Q: The starting design is an antibody Fv against a phage protein from Burkholderiaceae, possibly one domain of it.

Target: MSLTSLQAEHVAKVYPECRAEMTGYLKGSAQVVIYRQDECGDDVPPYAIRVEGTDFWIDCCATPEDARKRAEMLGLMVLKVQG

Starting design: VH: EVQLVQSGAEVKKPGASVKVSCKASGYGSILTSAYWVRQAPGQGLEWIGEIFKNLGIKNFNEKFKSRATLTVDTSTSTAYLELSSLRSEDTAVYYCARFGGKIYWGQGTLVTVSS VL: DIQMTQSPSSLSASVGDRVTITCKASQNIETYLAWFQQKPGKAPKGLIRSASILESGVPSRFSGSGSGTDFTLTISSLQPEDFATYYCQQAYSDESTFGQGTKVEIK

How does it sit?

A: Every structure and binding effect here is a model prediction, not an experimental finding. H: and L: mark the binder's heavy and light chains, each numbered sequentially; unprefixed residues are the target's. The heavy chain meets an acidic surface, with H:Arg98 pairing with Glu21 and Asp55, and H:Lys102 with Glu39. The light chain lies along the stretch from Lys13 to Arg19, and both chains touch Tyr15.

Q: What does a mutant combining H:Leu55→Phe, L:Arg49→Leu, L:Ser56→Ala and L:Ser93→Ala do?

A: It is predicted to bind much more weakly. H:Leu55 packed against Glu21, Gly24 and Tyr25, while L:Ser93 only grazed Arg19. L:Arg49 and L:Ser56 hydrogen-bonded to the Lys13 backbone and Asp43, respectively, which their nonpolar replacements' side chains cannot do. No reliable pose emerges, and the blame cannot be divided.

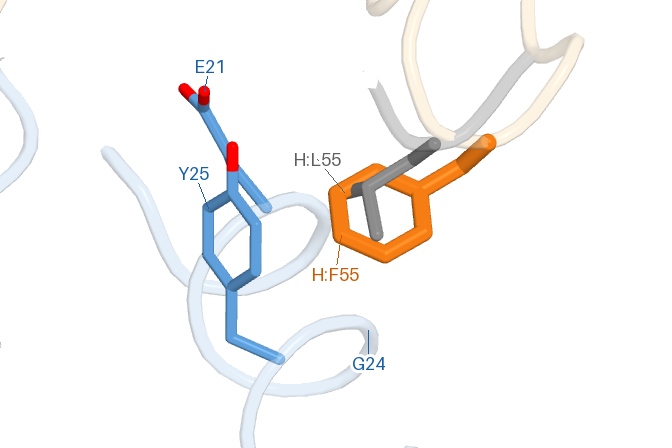
H:Leu55→Phe beside Glu21, Gly24 and Tyr25, with the old side chain gray, the new one orange and target residues blue. Only one of the repeated predictions is pictured each time, with dashes for its possible hydrogen bonds; the text goes by what most predictions agree on, which may be fewer bonds.

Q: And H:Leu55→Tyr alone, in CDR-H2?

A: This is computed to be strongly unfavorable, and the binder's placement becomes uncertain. Leucine rests on a helix at Gly24, where a large, rigid ring may not fit. That would also be consistent with the phenylalanine result.

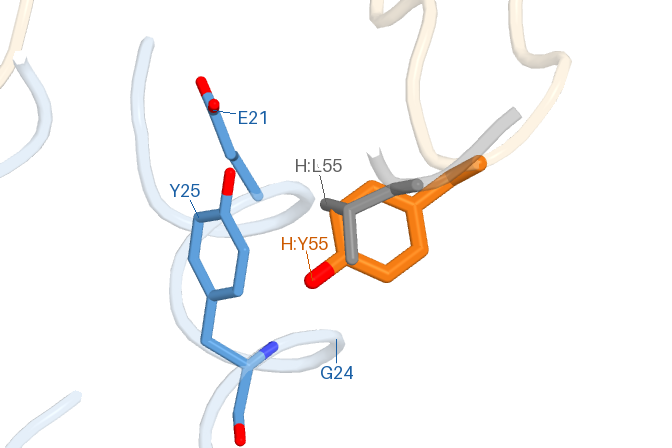
H:Leu55→Tyr with Glu21, Gly24 and Tyr25.

Q: What about L:Tyr32→Arg with L:Ser93→Asp?

A: The pair is predicted to impair binding. In CDR-L1, tyrosine lay against Pro16 and Arg19. Arginine gives up Pro16 and brings a positive charge close to Arg19, a plausible penalty, while the aspartate hardly reaches Arg19. H:Thr32 also loses its hydrogen bond to Asp55.

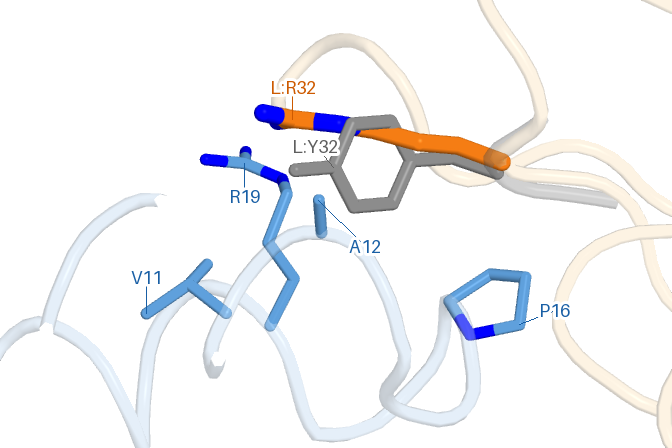
L:Tyr32→Arg with Val11, Ala12, Pro16 and Arg19.

Q: How does L:Ser50→Arg fare in CDR-L2?

A: It is expected to be a far weaker binder, with no dependable pose. Serine hydrogen-bonded to the backbone of Lys13 and Val14. Such a close approach probably leaves no room for arginine.

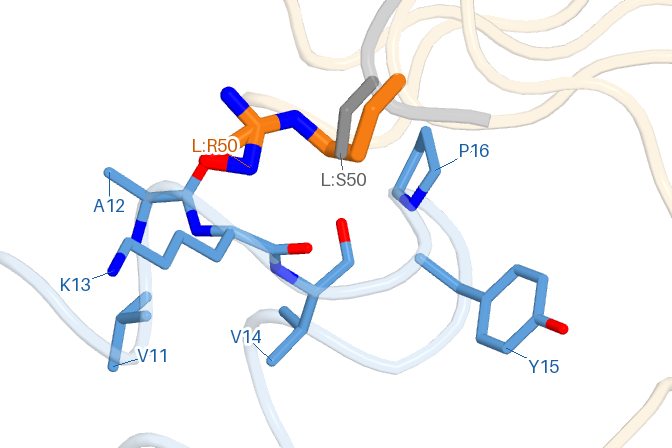
L:Ser50→Arg with the target stretch from Val11 to Pro16.

Q: Suppose H:Asn54→Gly, H:Arg98→Tyr, H:Ile103→Met and L:Tyr32→Lys come together?

A: They are predicted to be severely deleterious, and the complex cannot be placed reliably. Tyrosine cannot reproduce the H:Arg98 salt bridges to Glu21 and Asp55, and lysine may repel Arg19. Packing of H:Asn54 on Thr54 and H:Ile103 on Tyr15 is also at stake, so no single cause is established.

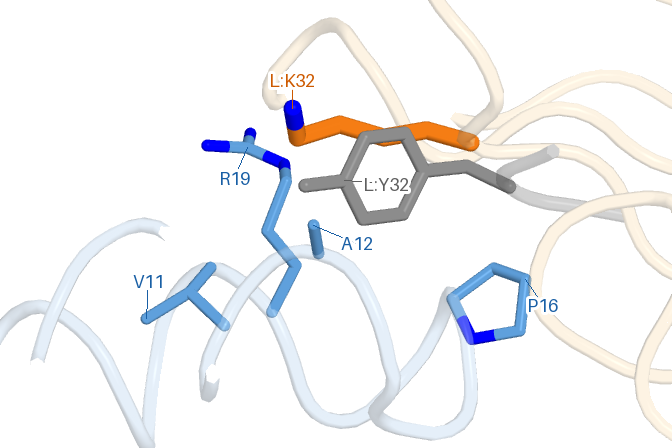
L:Tyr32→Lys with Val11, Ala12, Pro16 and Arg19.

Q: What happens with H:Thr32→Asn in CDR-H1?

A: The mutant is predicted to bind more weakly. Asparagine still touches Thr54 but loses threonine's hydrogen bond to Asp55, perhaps because its amide sits differently from a hydroxyl. A new contact between H:Ile30 and Gly53 apparently does not compensate.

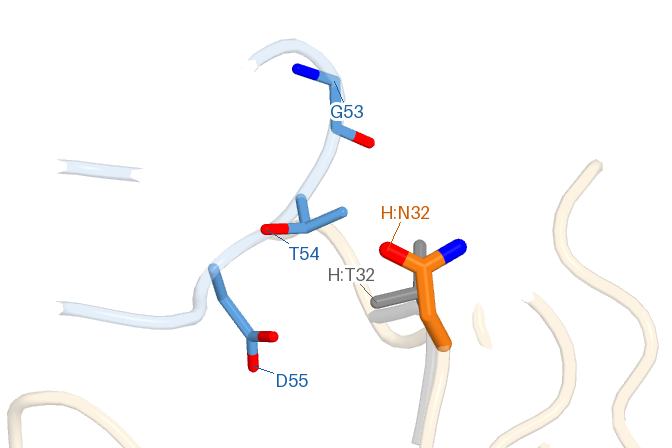
H:Thr32→Asn with Gly53, Thr54 and Asp55.

Q: And H:Ile103→Arg in CDR-H3?

A: It is predicted to improve binding and becomes the best design so far. Isoleucine packed only against Tyr15. Arginine keeps that contact and adds a salt bridge to Glu17, which probably outweighs H:Phe99 losing touch with that glutamate.

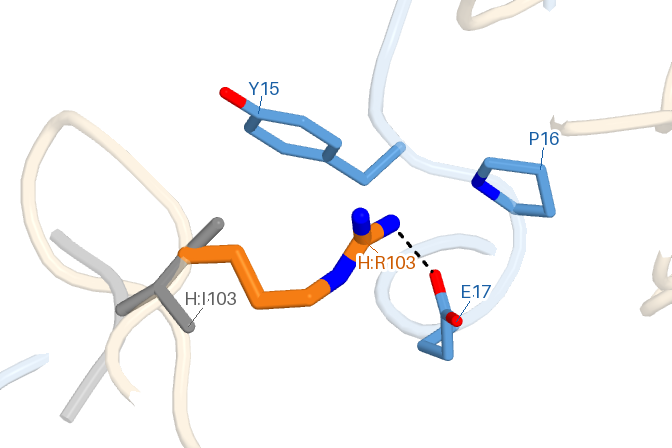
H:Ile103→Arg with Tyr15, Pro16 and Glu17.

Q: What does H:Leu31→Phe do on that background?

A: It is predicted to be neutral and is not kept. Either side chain only brushes Asp55, so the ring has little to grip. Nearby in CDR-H1, H:Tyr27 gains contact with Asp55 while H:Ile30 leaves Thr54.

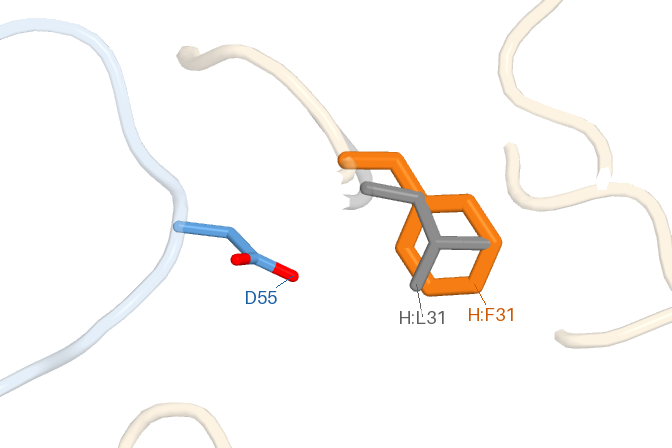
H:Leu31→Phe beside Asp55.

Q: How about H:Gly101→Ala with H:Arg103→His?

A: This is computed to be favorable, and both mutations carry forward. Glycine made almost no contact, whereas alanine packs against Tyr15 and Trp57, plausibly filling a small gap. Histidine leaves Tyr15 and trades the Glu17 salt bridge for a hydrogen bond. Neither mutation is isolated, so histidine is not necessarily better than arginine.

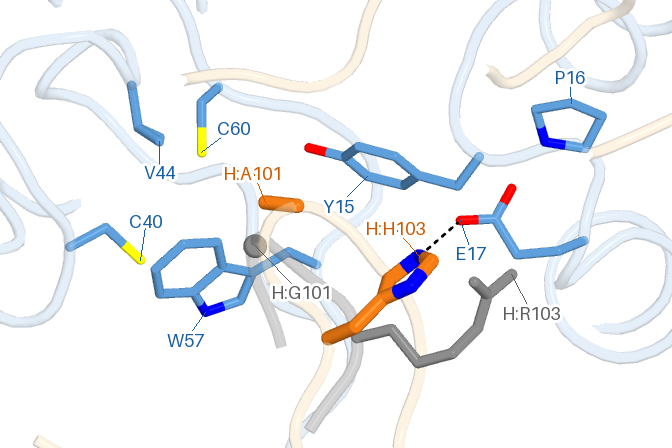
H:Gly101→Ala and H:Arg103→His with Tyr15, Glu17, Trp57 and neighboring target residues.

Q: What of H:Thr32→Ser with H:Ile57→Lys?

A: A weaker binder is expected. Serine retains the Thr54 contact and hydrogen bonding to Asp55, and neither residue at H:57, in CDR-H2, steadily touches the target. L:Ile53 loses contact with Lys13, but the contacts offer no clear explanation.

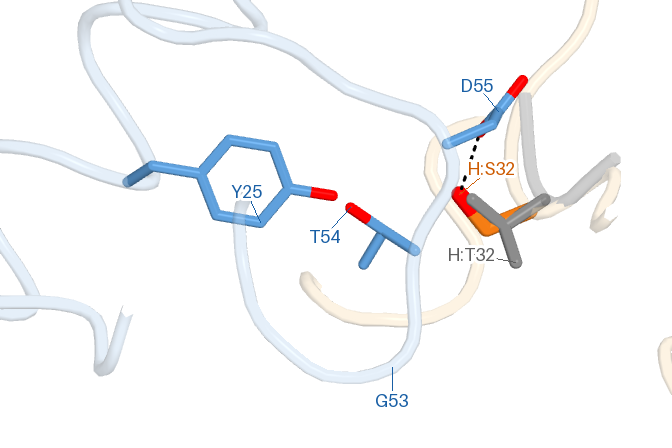
H:Thr32→Ser with Tyr25, Gly53, Thr54 and Asp55.

Q: Consider H:Ser33→Ala, H:Gly100→Lys, H:His103→Arg and L:Thr31→Ile.

A: This mutant is predicted to bind more tightly and becomes the best design so far. Where glycine offered almost nothing, H:Lys100 lies against Glu39, Cys40 and Trp57 and hydrogen-bonds to the Asp55 backbone. H:Arg103 restores the Glu17 salt bridge, and L:Ile31 packs on Ala12, which threonine only skimmed. H:Ala33 sacrifices a hydrogen bond to Glu21. Added positive charge plausibly suits this acidic surface, though the credit belongs to the set.

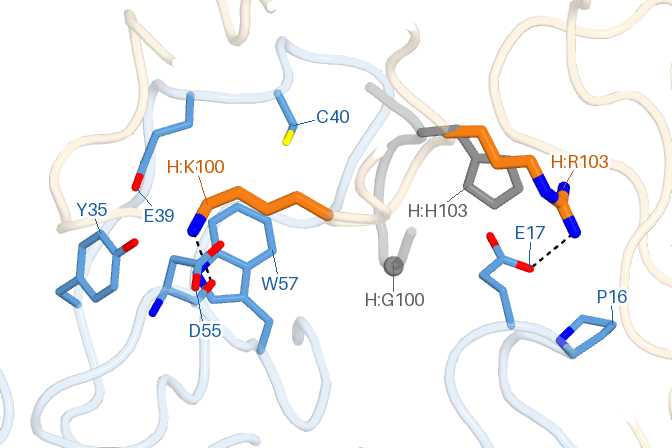
H:Gly100→Lys and H:His103→Arg with Glu17, Glu39, Cys40, Asp55 and Trp57.

Q: What follows from H:Lys53→Asn, H:Lys100→Gly, H:Lys102→Arg and H:Arg103→Ser?

A: Together they are predicted to impair binding greatly. Glycine surrenders the H:Lys100 contacts, and serine the Glu17 salt bridge. H:Lys102 had by now paired with Asp43; arginine instead hydrogen-bonds to the Glu39 backbone. H:53 has no lasting contact either way. The stripped CDR-H3 interactions are the likely cause.

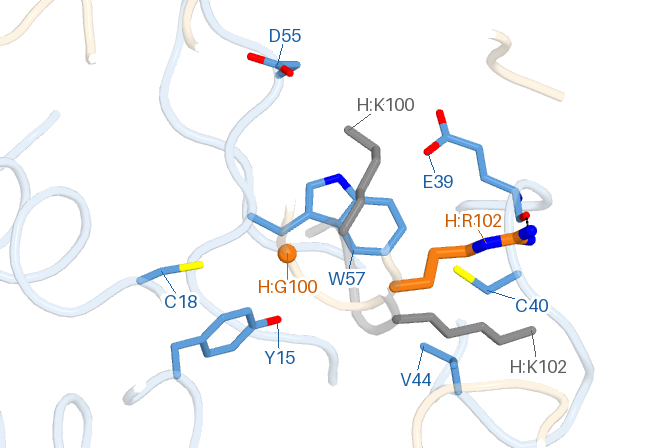
H:Lys100→Gly and H:Lys102→Arg with Glu39, Cys40, Val44, Asp55 and Trp57.

Q: And H:Ala33→Gly in CDR-H1?

A: The predicted effect is neutral, so alanine stays. Its methyl only grazed Glu21 and Asp55, leaving little to lose. H:Lys100 drops its hydrogen bond to the Asp55 backbone, suggesting that bond is dispensable.

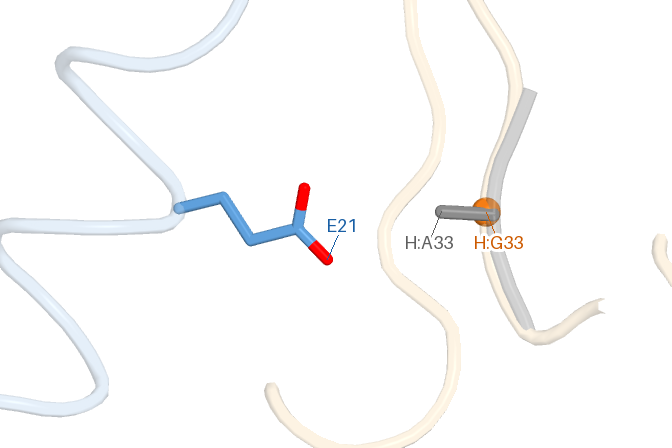
H:Ala33→Gly beside Glu21.

Q: What about H:Gly26→Thr, H:Phe52→Arg, H:Phe99→Tyr and L:Arg49→Glu?

A: The combination is computed to be highly unfavorable and yields no trustworthy pose. H:Gly26 was peripheral, but H:Phe52 covered Ala20 and Glu21, and H:Phe99 nestled against Tyr15, Glu17 and Cys18, where an extra hydroxyl might crowd. Glutamate at framework position L:49 cannot donate arginine's hydrogen bond to the Lys13 backbone. Any of these could contribute.

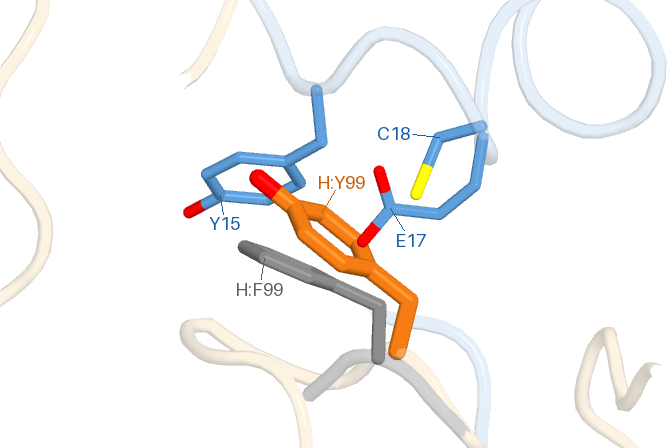
H:Phe99→Tyr, laid onto the earlier design's pose, with Tyr15, Glu17 and Cys18.

Q: How does H:Phe52→Asn do alone?

A: It is predicted to be deleterious. Asparagine hydrogen-bonds to Glu21 and Tyr25 but gives up Ala20, and H:Glu50 ends up near the like-charged Glu21. The ring's coverage of this helix seems worth more than the new polar bonds.

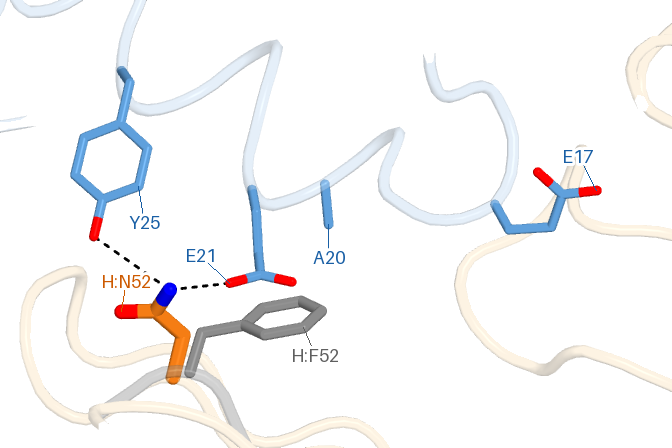
H:Phe52→Asn with Glu17, Ala20, Glu21 and Tyr25.

Q: And H:Phe99→Ile, H:Ala101→Arg, L:Leu33→Pro and L:Ser56→Trp?

A: This mutant is expected to be a weaker binder. Isoleucine keeps phenylalanine's partners, and arginine retains Val44 and Trp57 while adding a salt bridge to Asp59. Tryptophan keeps one hydrogen bond to Asp43 but loses serine's bond to that residue's backbone. Proline, like leucine, scarcely touches Pro16, though it could strain CDR-L1. In CDR-H1, contacts with Asp55 and Arg50 disappear. These losses may outweigh the gains, but the cause is unresolved.

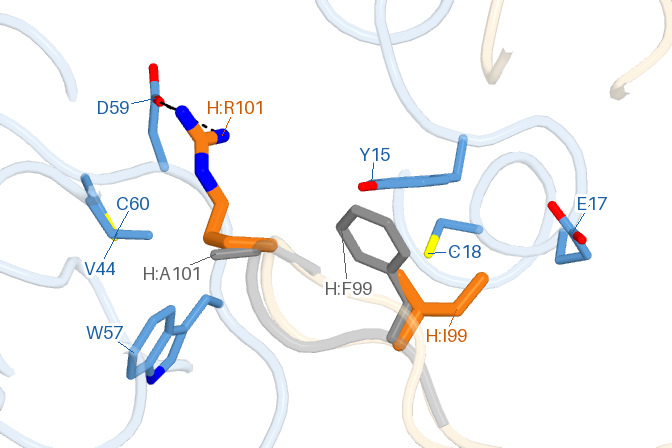
H:Ala101→Arg and H:Phe99→Ile with Tyr15, Glu17, Cys18, Val44, Trp57 and Asp59.

Q: Which design is best overall?

A: The one carrying H:Ser33→Ala, H:Gly100→Lys, H:Gly101→Ala, H:Ile103→Arg and L:Thr31→Ile. It is predicted to bind far more tightly than the start, with a confidently modelled interface.

Final design: VH: EVQLVQSGAEVKKPGASVKVSCKASGYGSILTAAYWVRQAPGQGLEWIGEIFKNLGIKNFNEKFKSRATLTVDTSTSTAYLELSSLRSEDTAVYYCARFKAKRYWGQGTLVTVSS VL: DIQMTQSPSSLSASVGDRVTITCKASQNIEIYLAWFQQKPGKAPKGLIRSASILESGVPSRFSGSGSGTDFTLTISSLQPEDFATYYCQQAYSDESTFGQGTKVEIK

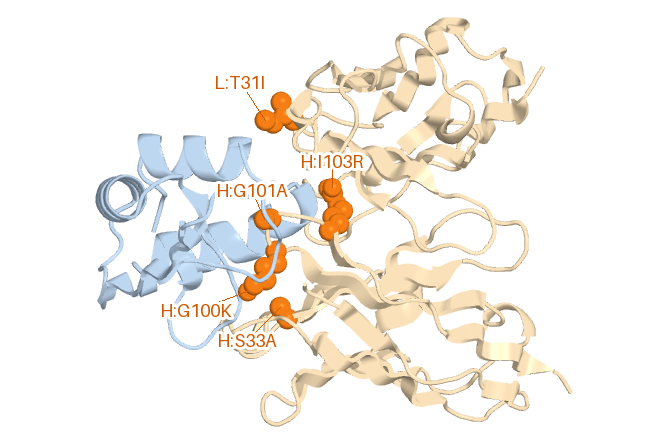
The whole final complex, with the target pale blue, the binder pale orange and side chains that differ from the start as orange spheres.

Q: What does this target want from a binder?

A: The predictions favor a positively charged CDR-H3, with H:Arg98 meeting Glu21 and Asp55, H:Lys100 near Glu39, H:Lys102 at Asp43 and H:Arg103 at Glu17. Of these, only the arginine at H:103 is supported by a single mutation, and histidine there also appears workable. Small H:Ala101 fits against Trp57, beside H:Phe99 on Tyr15.

Around that core, they favor H:Phe52 and H:Leu55 on the helix bearing Glu21, H:Thr32 bonding to Asp55, and L:Tyr32 over Pro16 and Arg19. L:Arg49 and a small L:Ser50 hydrogen-bond to the target backbone. They argue against aromatic bulk at H:55, a long side chain at L:50, asparagine at H:32 or H:52 and, less certainly, positive charge at L:32 beside Arg19.